An antibody Fv against a cold-shock protein

The target is a cold-shock protein from Planococcaceae.

Target sequence: MSDEVLSGEGKVKWFDGDKGYGYITAPDGEEFFVETISINMDLGVLVPGQEVKFNIVEGNPERERIATNVTMKF

Starting Fv: VH: QVQLVQSGAEVKKPGASVKVSCKAFGYTFTSNEIHWVRQAPGQGLEWVGWIIPRPGYTNYAQKFQGRVTMTRDTSISTAYMELSRLRSDDTAVYYCARGNKRRTSLGIWGQGTMVTVSS VL: DIQMTQSPSSVSASVGDRVTIACRASESIGDYLNWYQQRPGKAPQLLIYAASTLESGVPSRFSGSGSGTDFTLTINSLQPEDFATYYCQQDLPPPWTFGGGTKLEIK

Folding the sequences together gives this model.
């Protein structure tokens, strides 16, 4: 875990720009928590249905998995 | 056994506040949202809001903005819903329910807490 | 907010009948549609999530279908324990709004 970067792909479920958080849904149905600080600056704002790729971090303690380094999937 | 256990029934006068608790058992409390749903007598289900226990983010239905506050104490795995400036049409059973990460939605519900608001 | 409209508001049926309940979303919700059963005096119980996936322990006589805005719950061969109120709910964006409910009564 600490030495290996996990990655994933999915579609933005929703994101609330005012509150600064939302969720991404992976193809297997898992939902990943995402915060504004975890969105790549060039992407800016997430919109529903947008295809993205991201790094996966386990929550602490054992919380829902978190999406970081969220970028557009091309 | 995963379960949510709620505090007991409350009787309040108009203008008062009520705080309902919801204690989680059998899972890691911070791994899922806690939703609050109410049901007035003879009526349908109404989503009130949620709290994500870590870091404590909330989302409230517009109808309750300014009157509802959802909090939690992660050290005792308990979520709270406080509704202020009560009026008679707030009389309802208030449920807490656990959200989940795999789209299995609200699969675990508390037993409900009856809140009666009468003059 | 996304409004969820259920129809009919009530239905009378006999044991053994097939019943279909409809739910319509005011805008597309993909397959983010759940169905709940509520017996009098009890908390709701999840029946179906993701429009068509049965929750563990739910009898196969229950089925869900639809995507986008139009969804149905079907109960084949009604049993006495199925007389209850059924709710749909969207779980795409908050608020996670419910339909108005459909009360299934014994004829």

All structures and effects on binding described here are computed predictions, not measurements.

The first variant has tyrosine in place of H:Thr30, glutamine in place of H:Arg54 and tyrosine in place of H:Arg102 (H: and L: mark the binder's sequentially numbered heavy and light chains; target residues have no prefix). It ranks about level with the starting design, which remains the parent, the design on which edits are made. Neither settles into a reliable position on the target, so there are no contacts to compare.

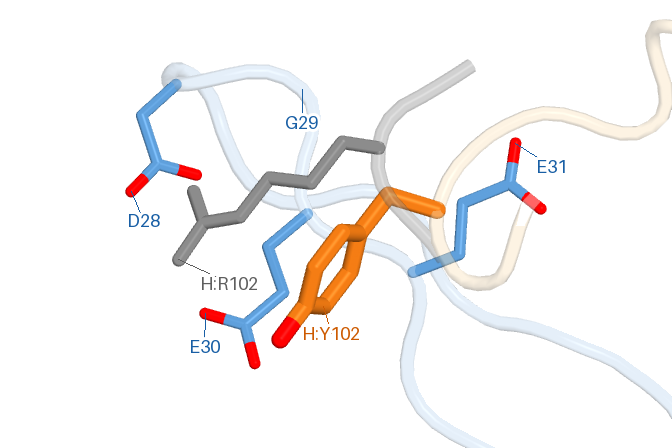
Tyrosine in place of H:Arg102 near Gly29 and Glu30, with the old side chain gray, the new one orange and target residues blue. The close-ups each come from a single predicted structure, whose polar contacts are dashed; the discussion ignores those that don't recur across predictions.

With aspartate in place of H:Thr58 and isoleucine in place of L:Pro93, predicted affinity is essentially unchanged. The placement of the Fv is still uncertain, and neither edit is kept.

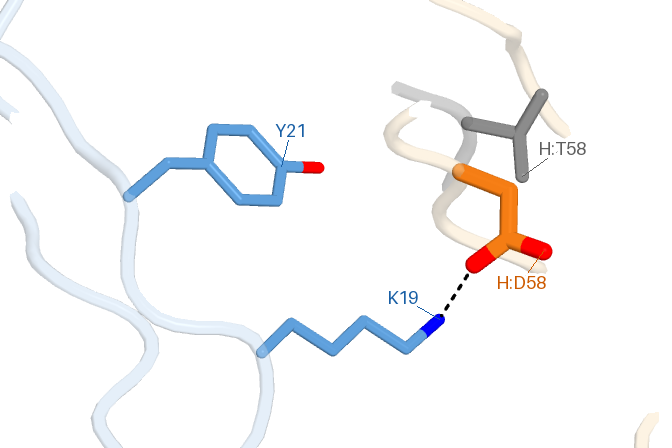
Aspartate in place of H:Thr58, with Lys19 and Tyr21.

Asparagine in place of H:Pro55 and lysine in place of H:Arg102 improve the modelled interface greatly. The Fv now takes a definite position: H:Lys102, in CDR-H3, lies against Gly29 and Glu30, while H:Asn55, in CDR-H2, grazes Phe33. Lysine may fit where arginine's broader tip does not, and removing proline may relax CDR-H2, but the two effects cannot be separated here. This variant becomes the parent.

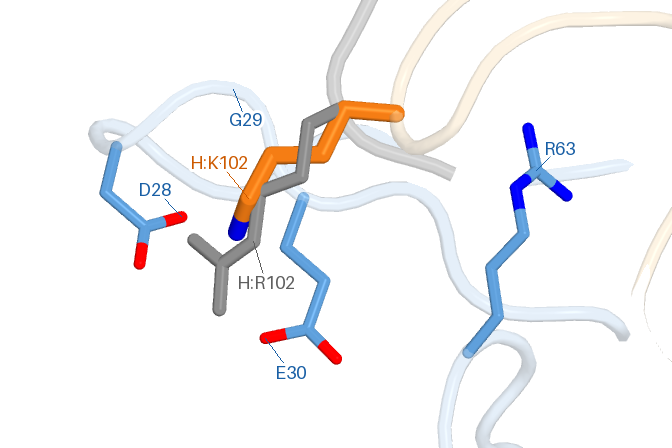
Lysine in place of H:Arg102, with Asp28, Gly29, Glu30 and Arg63.

A variant with isoleucine in place of H:Trp50, tryptophan in place of H:Tyr57 and valine in place of L:Pro93 ranks far lower and loses its defined position. In the parent, H:Trp50 rests on Trp14 and Tyr23 and hydrogen-bonds to Tyr21, while H:Tyr57 lies against Tyr21 and Phe33 and hydrogen-bonds to Glu35. L:Pro93 only brushes Trp14. The two CDR-H2 edits probably spoil a close match between aromatic surfaces.

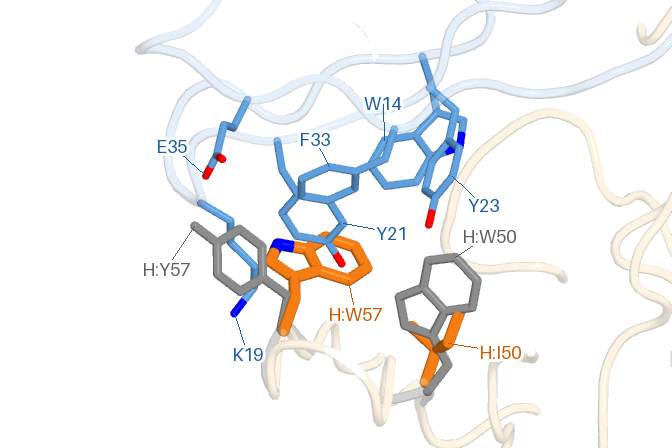
Tryptophan in place of H:Tyr57 and isoleucine in place of H:Trp50, overlaid on the parent's pose near Trp14, Tyr21, Tyr23 and Phe33.

Predicted affinity is lower only after all is tallied in the next case.That variant has proline in place of H:Asn55 and isoleucine in place of both H:Lys102 and H:Leu106. H:Ile102 still meets Gly29 and Glu30, H:Pro55 skims Phe33 and Glu35, and position H:106 has no lasting contact either way. Elsewhere H:Tyr57 and H:Arg103 gain contacts, but H:Arg54 leaves Ile66 and L:Leu92 leaves Lys13. These mixed changes do not clearly explain the result, and the parent stays.

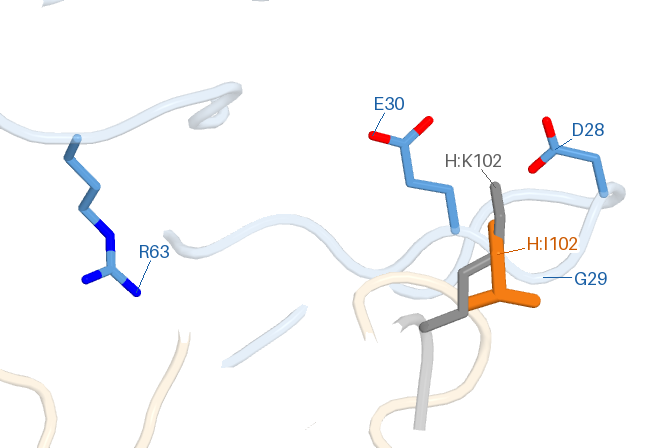
Isoleucine in place of H:Lys102, with Asp28, Gly29, Glu30 and Arg63.

With arginine in place of H:Ile52 and glutamate in place of L:Pro94, the modelled interface deteriorates sharply, leaving no dependable binding geometry. H:Ile52 normally sits among Tyr21, Tyr23 and Phe33, and L:Pro94 against Trp14. Both edits put a charge where a compact nonpolar group meets aromatic rings, and stripping water from those charges is likely to be costly.

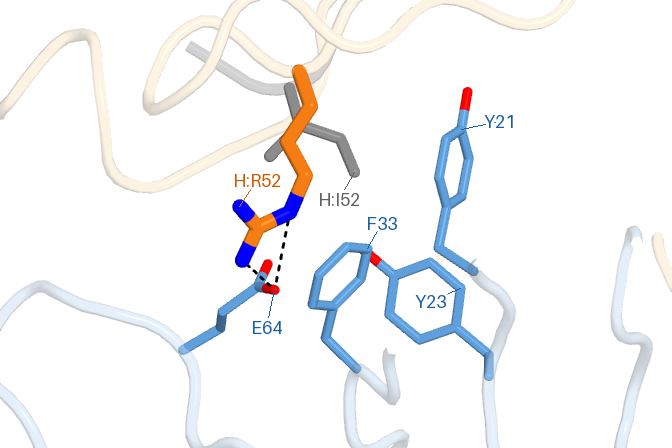
Arginine in place of H:Ile52, with Tyr21, Tyr23, Phe33 and Glu64.

Glutamine in place of H:Asn32 and tyrosine in place of H:Trp50 give a variant that ranks lower. Neither residue at H:32 holds a contact. H:Tyr50 preserves the hydrogen bond to Tyr21 but not the packing against Trp14 and Tyr23, and H:Arg54 and H:Lys102 slip from Ile66 and Gly29, respectively. The breadth of the indole ring appears to matter beyond its hydrogen bond.

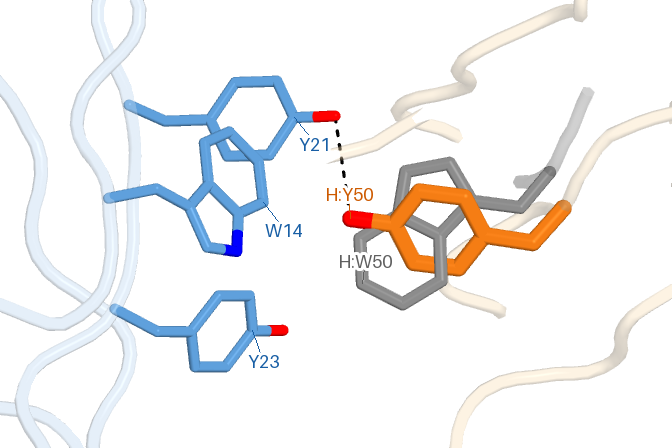
Tyrosine in place of H:Trp50, with Trp14, Tyr21 and Tyr23.

With aspartate in place of H:Glu33 and methionine in place of H:Thr58, predicted affinity is much lower, and the Fv cannot be placed reliably. In the parent, H:Glu33 just reaches Tyr23 and the backbone of H:Thr58 hydrogen-bonds to Tyr21. Losing the branched threonine might disturb that backbone, but such modest contacts hardly explain so large a fall.

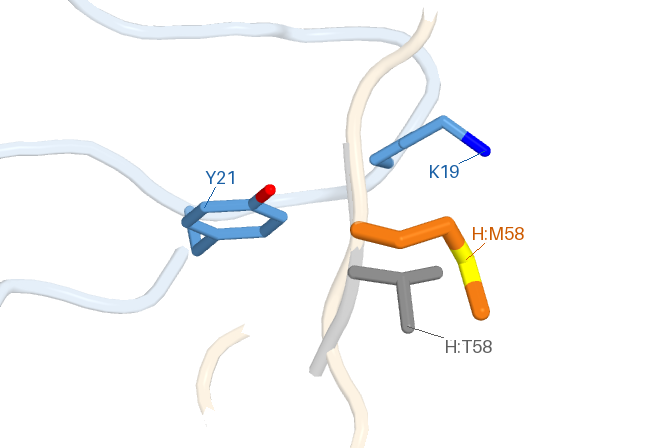
Methionine in place of H:Thr58, with Lys19 and Tyr21.

The next variant, with glutamine in place of H:Asn100, isoleucine in place of H:Lys102 and aspartate in place of L:Tyr32, ranks far lower. H:Gln100 gains a backbone hydrogen bond to Arg63, but H:Ile102 leaves Gly29 and Glu30 and merely grazes Glu31. The short L:Asp32 reproduces neither the tyrosine's packing against Lys13 nor its hydrogen bond to Thr25. An opposite charge near Lys13 seems a poor substitute for the ring.

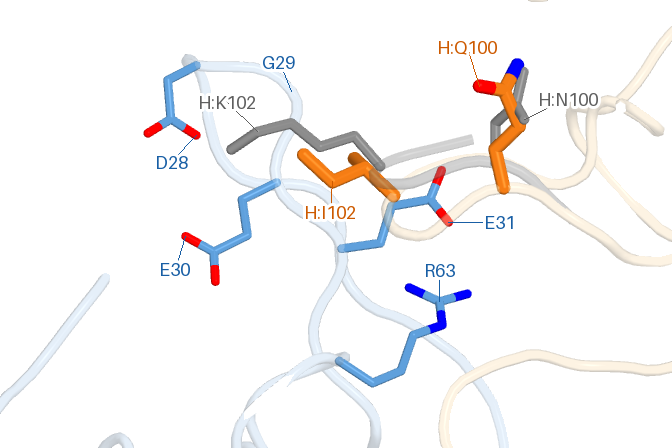
Isoleucine in place of H:Lys102 and glutamine in place of H:Asn100, with Gly29, Glu30, Glu31 and Arg63.

Histidine in place of H:Asn32, threonine in place of H:Asn59 and methionine in place of L:Leu92 improve the modelled interface. H:Thr59 exchanges glancing contacts for a hydrogen bond to Tyr21. H:His32 brushes Arg65, and L:Met92 lightly touches Lys13 and Trp14, where leucine packed against Lys13. Elsewhere H:Glu33 settles against Tyr23, H:Lys101 forms a salt bridge with Glu62, and H:Arg103 bonds backbone to backbone with Gly29. The benefit may thus be partly indirect. All three edits pass into the new parent.

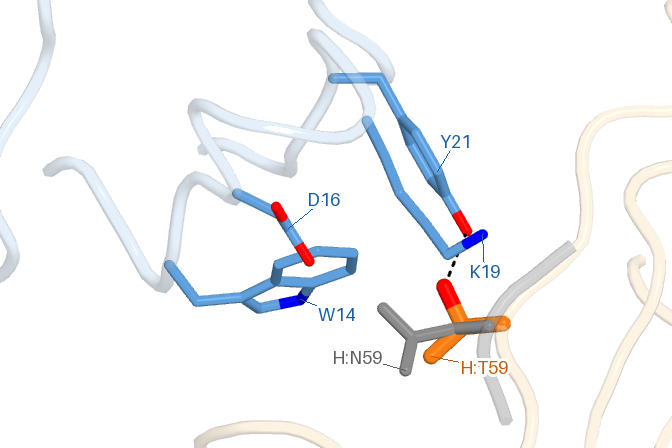
Threonine in place of H:Asn59, with Trp14, Asp16, Lys19 and Tyr21.

With proline in place of H:Lys101 and aspartate in place of L:Tyr32, predicted affinity is lower. H:Lys101 pairs with Glu62, lies along Arg65 and shares a backbone hydrogen bond with Glu31; proline, lacking both charge and amide hydrogen, only skims Glu62. L:Asp32 again gives up the bond to Thr25. The Fv shifts toward Asn60, Pro61 and Arg63, but new bonds there apparently fail to offset these losses and the separation of H:Glu33 from Tyr23.

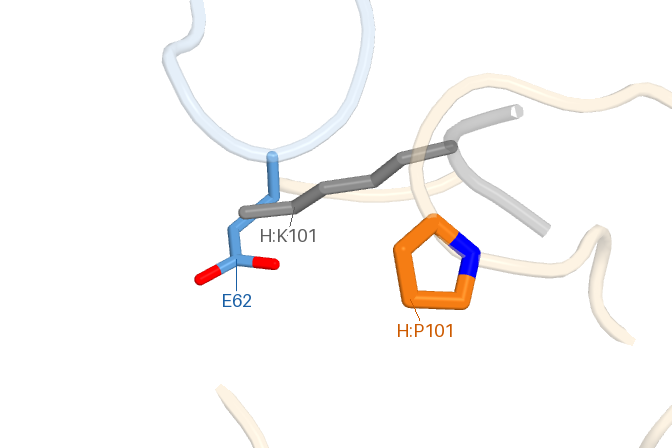
Proline in place of H:Lys101 near Glu62, with the parent overlaid on the variant's pose.

A variant with isoleucine in place of H:Lys102 and leucine in place of H:Thr104 ranks higher and becomes the parent. H:Ile102 keeps the contact with Gly29 and Glu30, so a positive charge seems unnecessary there. H:Leu104 trades threonine's hydrogen bonds to Lys13 and Glu31 for packing against Tyr23 and Glu31, plausibly extending the nonpolar cover over the aromatic patch. Neither edit is tested alone, and H:Ile102 also occurs in lower-ranking variants, so the gain belongs to the pair.

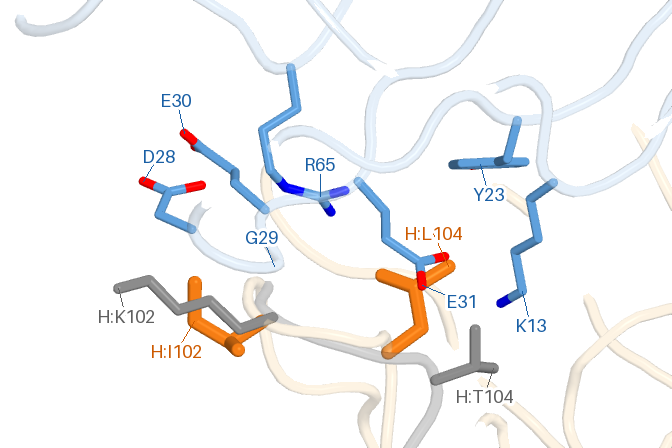
Isoleucine in place of H:Lys102 and leucine in place of H:Thr104, with Lys13, Tyr23, Gly29, Glu30 and Glu31.

With arginine in place of H:Ile102 and threonine in place of H:Leu104, the modelled interface deteriorates greatly. H:Arg102 only brushes Glu30 and Glu31, and H:Thr104 scarcely reaches Lys13. H:Lys101 loses its backbone bond to Glu31, and packing is lost at Tyr23 and Lys19. This variant differs from the previous parent only by arginine for lysine at H:102, so the size of the fall suggests that arginine fits poorly despite its acidic neighbours.

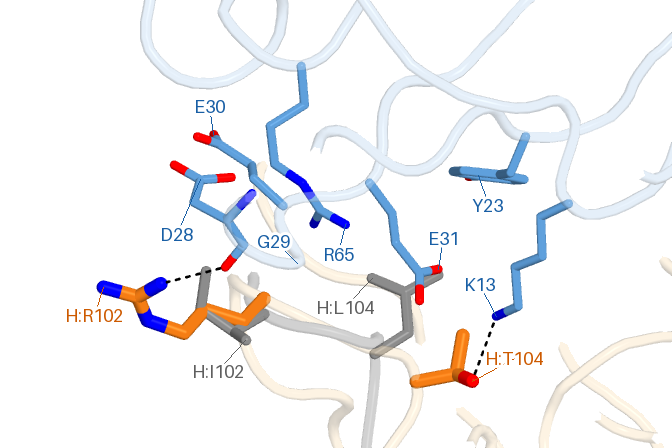
Arginine in place of H:Ile102 and threonine in place of H:Leu104, with Lys13, Tyr23, Glu30 and Glu31.

Aspartate in place of H:Glu33, valine in place of H:Thr58 and glutamate in place of H:Leu104 make predicted affinity much lower, with no settled geometry. In this parent H:Glu33 hydrogen-bonds to Tyr23 and forms a salt bridge with Arg65, which the shorter aspartate may not reach. Glutamate at H:104 would also face the like charge of Glu31. H:Thr58 has only slight contacts to lose, with Lys19 and Tyr21.

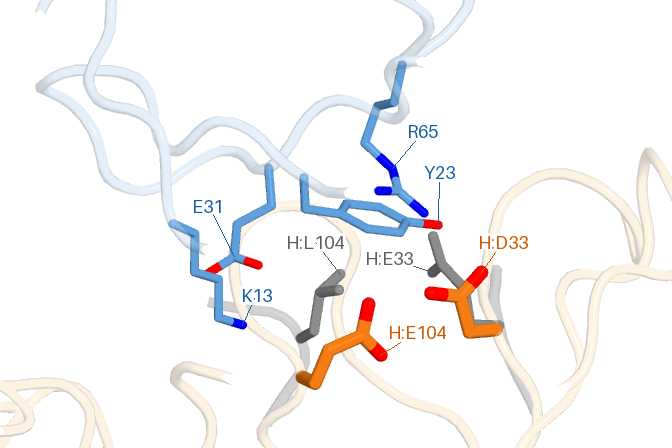
Glutamate in place of H:Leu104 and aspartate in place of H:Glu33, overlaid on the parent's pose near Tyr23, Glu31 and Arg65.

The variant with methionine in place of H:Thr58, valine in place of H:Lys101 and tryptophan in place of H:Leu104 ranks far lower and has no reliable placement. Valine cannot replace the salt bridge to Glu62, and tryptophan may be too bulky for leucine's space beside Tyr23 and Glu31. The methionine's share is unknown.

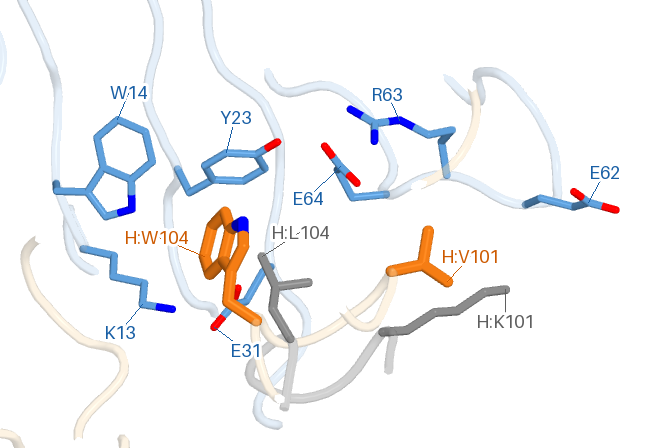
Tryptophan in place of H:Leu104 and valine in place of H:Lys101, with Tyr23, Glu31 and Glu62.

With methionine in place of H:Tyr57 and leucine in place of H:Thr59, the modelled interface deteriorates severely. Packing survives, H:Met57 against Tyr21 and Phe33 and H:Leu59 against Trp14 and Lys19. The hydrogen bonds to Glu35 and Tyr21 disappear, however, as does the salt bridge from H:Lys101 to Glu62. Nonpolar contact alone appears insufficient where the target offers polar partners.

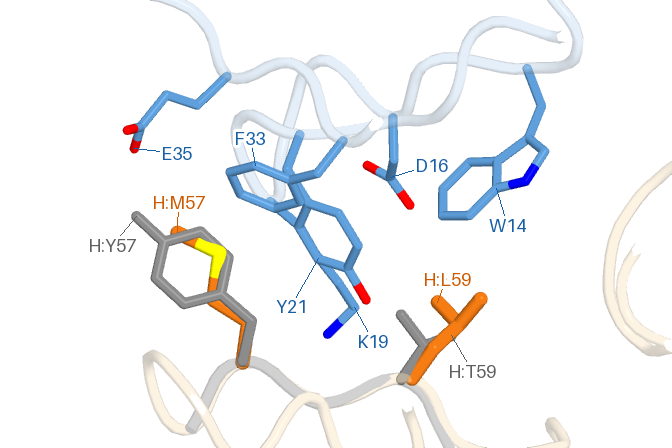
Methionine in place of H:Tyr57 and leucine in place of H:Thr59, with Trp14, Lys19, Tyr21, Phe33 and Glu35.

Proline in place of H:Asn55, histidine in place of H:Leu104 and leucine in place of L:Met92 yield a variant that ranks far lower, its position uncertain. The parent touches the target only lightly at H:55 and L:92. Histidine may be too polar and rigid to pack as leucine does against Tyr23 and Glu31, though proline could also reshape CDR-H2.

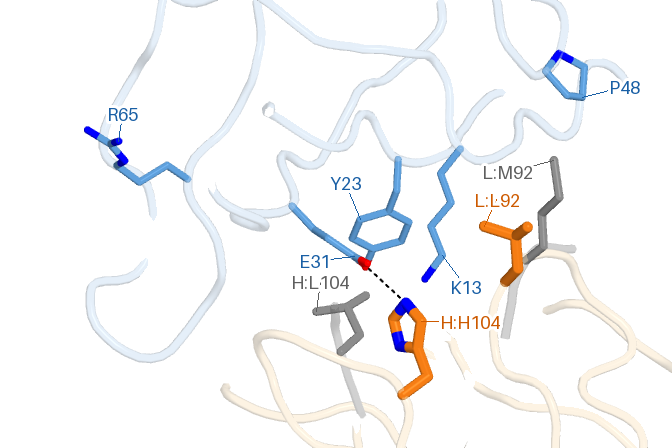
Histidine in place of H:Leu104 and leucine in place of L:Met92, with Lys13, Tyr23, Glu31 and Pro48.

With asparagine in place of H:Arg54 and aspartate in place of both H:Thr58 and H:Lys101, predicted affinity is much lower, and no definite complex emerges. The edits remove the salt-bridge partners of Glu64 and Glu62 and add negative charge, so repulsion from this acidic target is a likely cause.

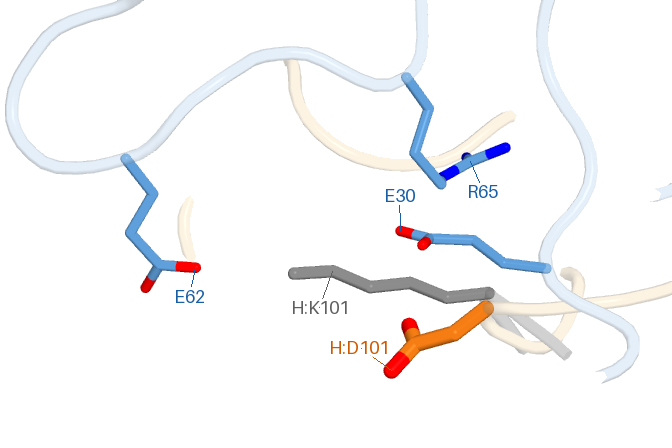
Aspartate in place of H:Lys101, overlaid on the parent's pose near Glu30, Glu62 and Arg65.

The best design is the standing parent, which ranks far higher than the start. It carries H:His32, H:Asn55, H:Thr59, H:Ile102, H:Leu104 and L:Met92.

Final Fv: VH: QVQLVQSGAEVKKPGASVKVSCKAFGYTFTSHEIHWVRQAPGQGLEWVGWIIPRNGYTTYAQKFQGRVTMTRDTSISTAYMELSRLRSDDTAVYYCARGNKIRLSLGIWGQGTMVTVSS VL: DIQMTQSPSSVSASVGDRVTIACRASESIGDYLNWYQQRPGKAPQLLIYAASTLESGVPSRFSGSGSGTDFTLTINSLQPEDFATYYCQQDMPPPWTFGGGTKLEIK

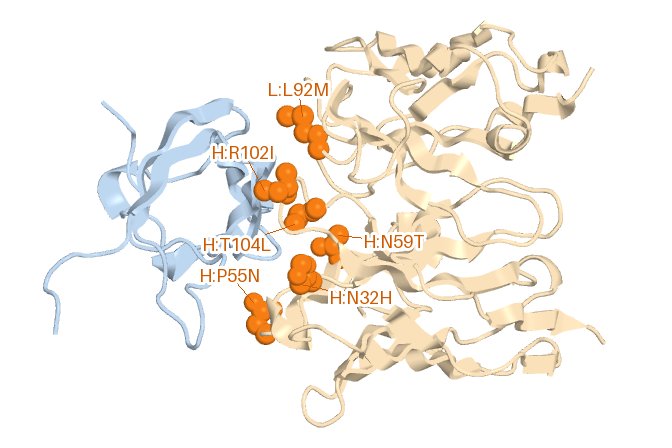
The final complex, with the target pale blue, the binder pale orange and side chains that differ from the start as orange spheres.

The predictions favor a binder that covers Trp14, Tyr21, Tyr23 and Phe33 with closely fitting side chains: a broad indole at H:50, branched aliphatic groups at H:52 and H:104, and L:Pro94 and L:Trp96 against Trp14. Around that patch they favor hydroxyl-bearing residues, with H:Tyr57 bonding to Glu35, H:Thr59 to Tyr21 and L:Tyr32 to Thr25. Long charged side chains suit the target's loop, where H:Glu33 meets Arg65, H:Arg54 meets Glu64 and H:Lys101 meets Glu62. CDR-H3 adds backbone bonds to Gly29 and Glu31, with isoleucine or lysine at H:102.

Since edits come in groups, the cautions are inferences. The predictions weigh against arginine at H:102, charges at H:52 and L:94, polar or oversized residues at H:104, shorter side chains at H:33, H:50 and L:32, proline at H:55 or H:101, loss of the positive charges facing Glu62 and Glu64, and purely nonpolar replacements at H:57 and H:59.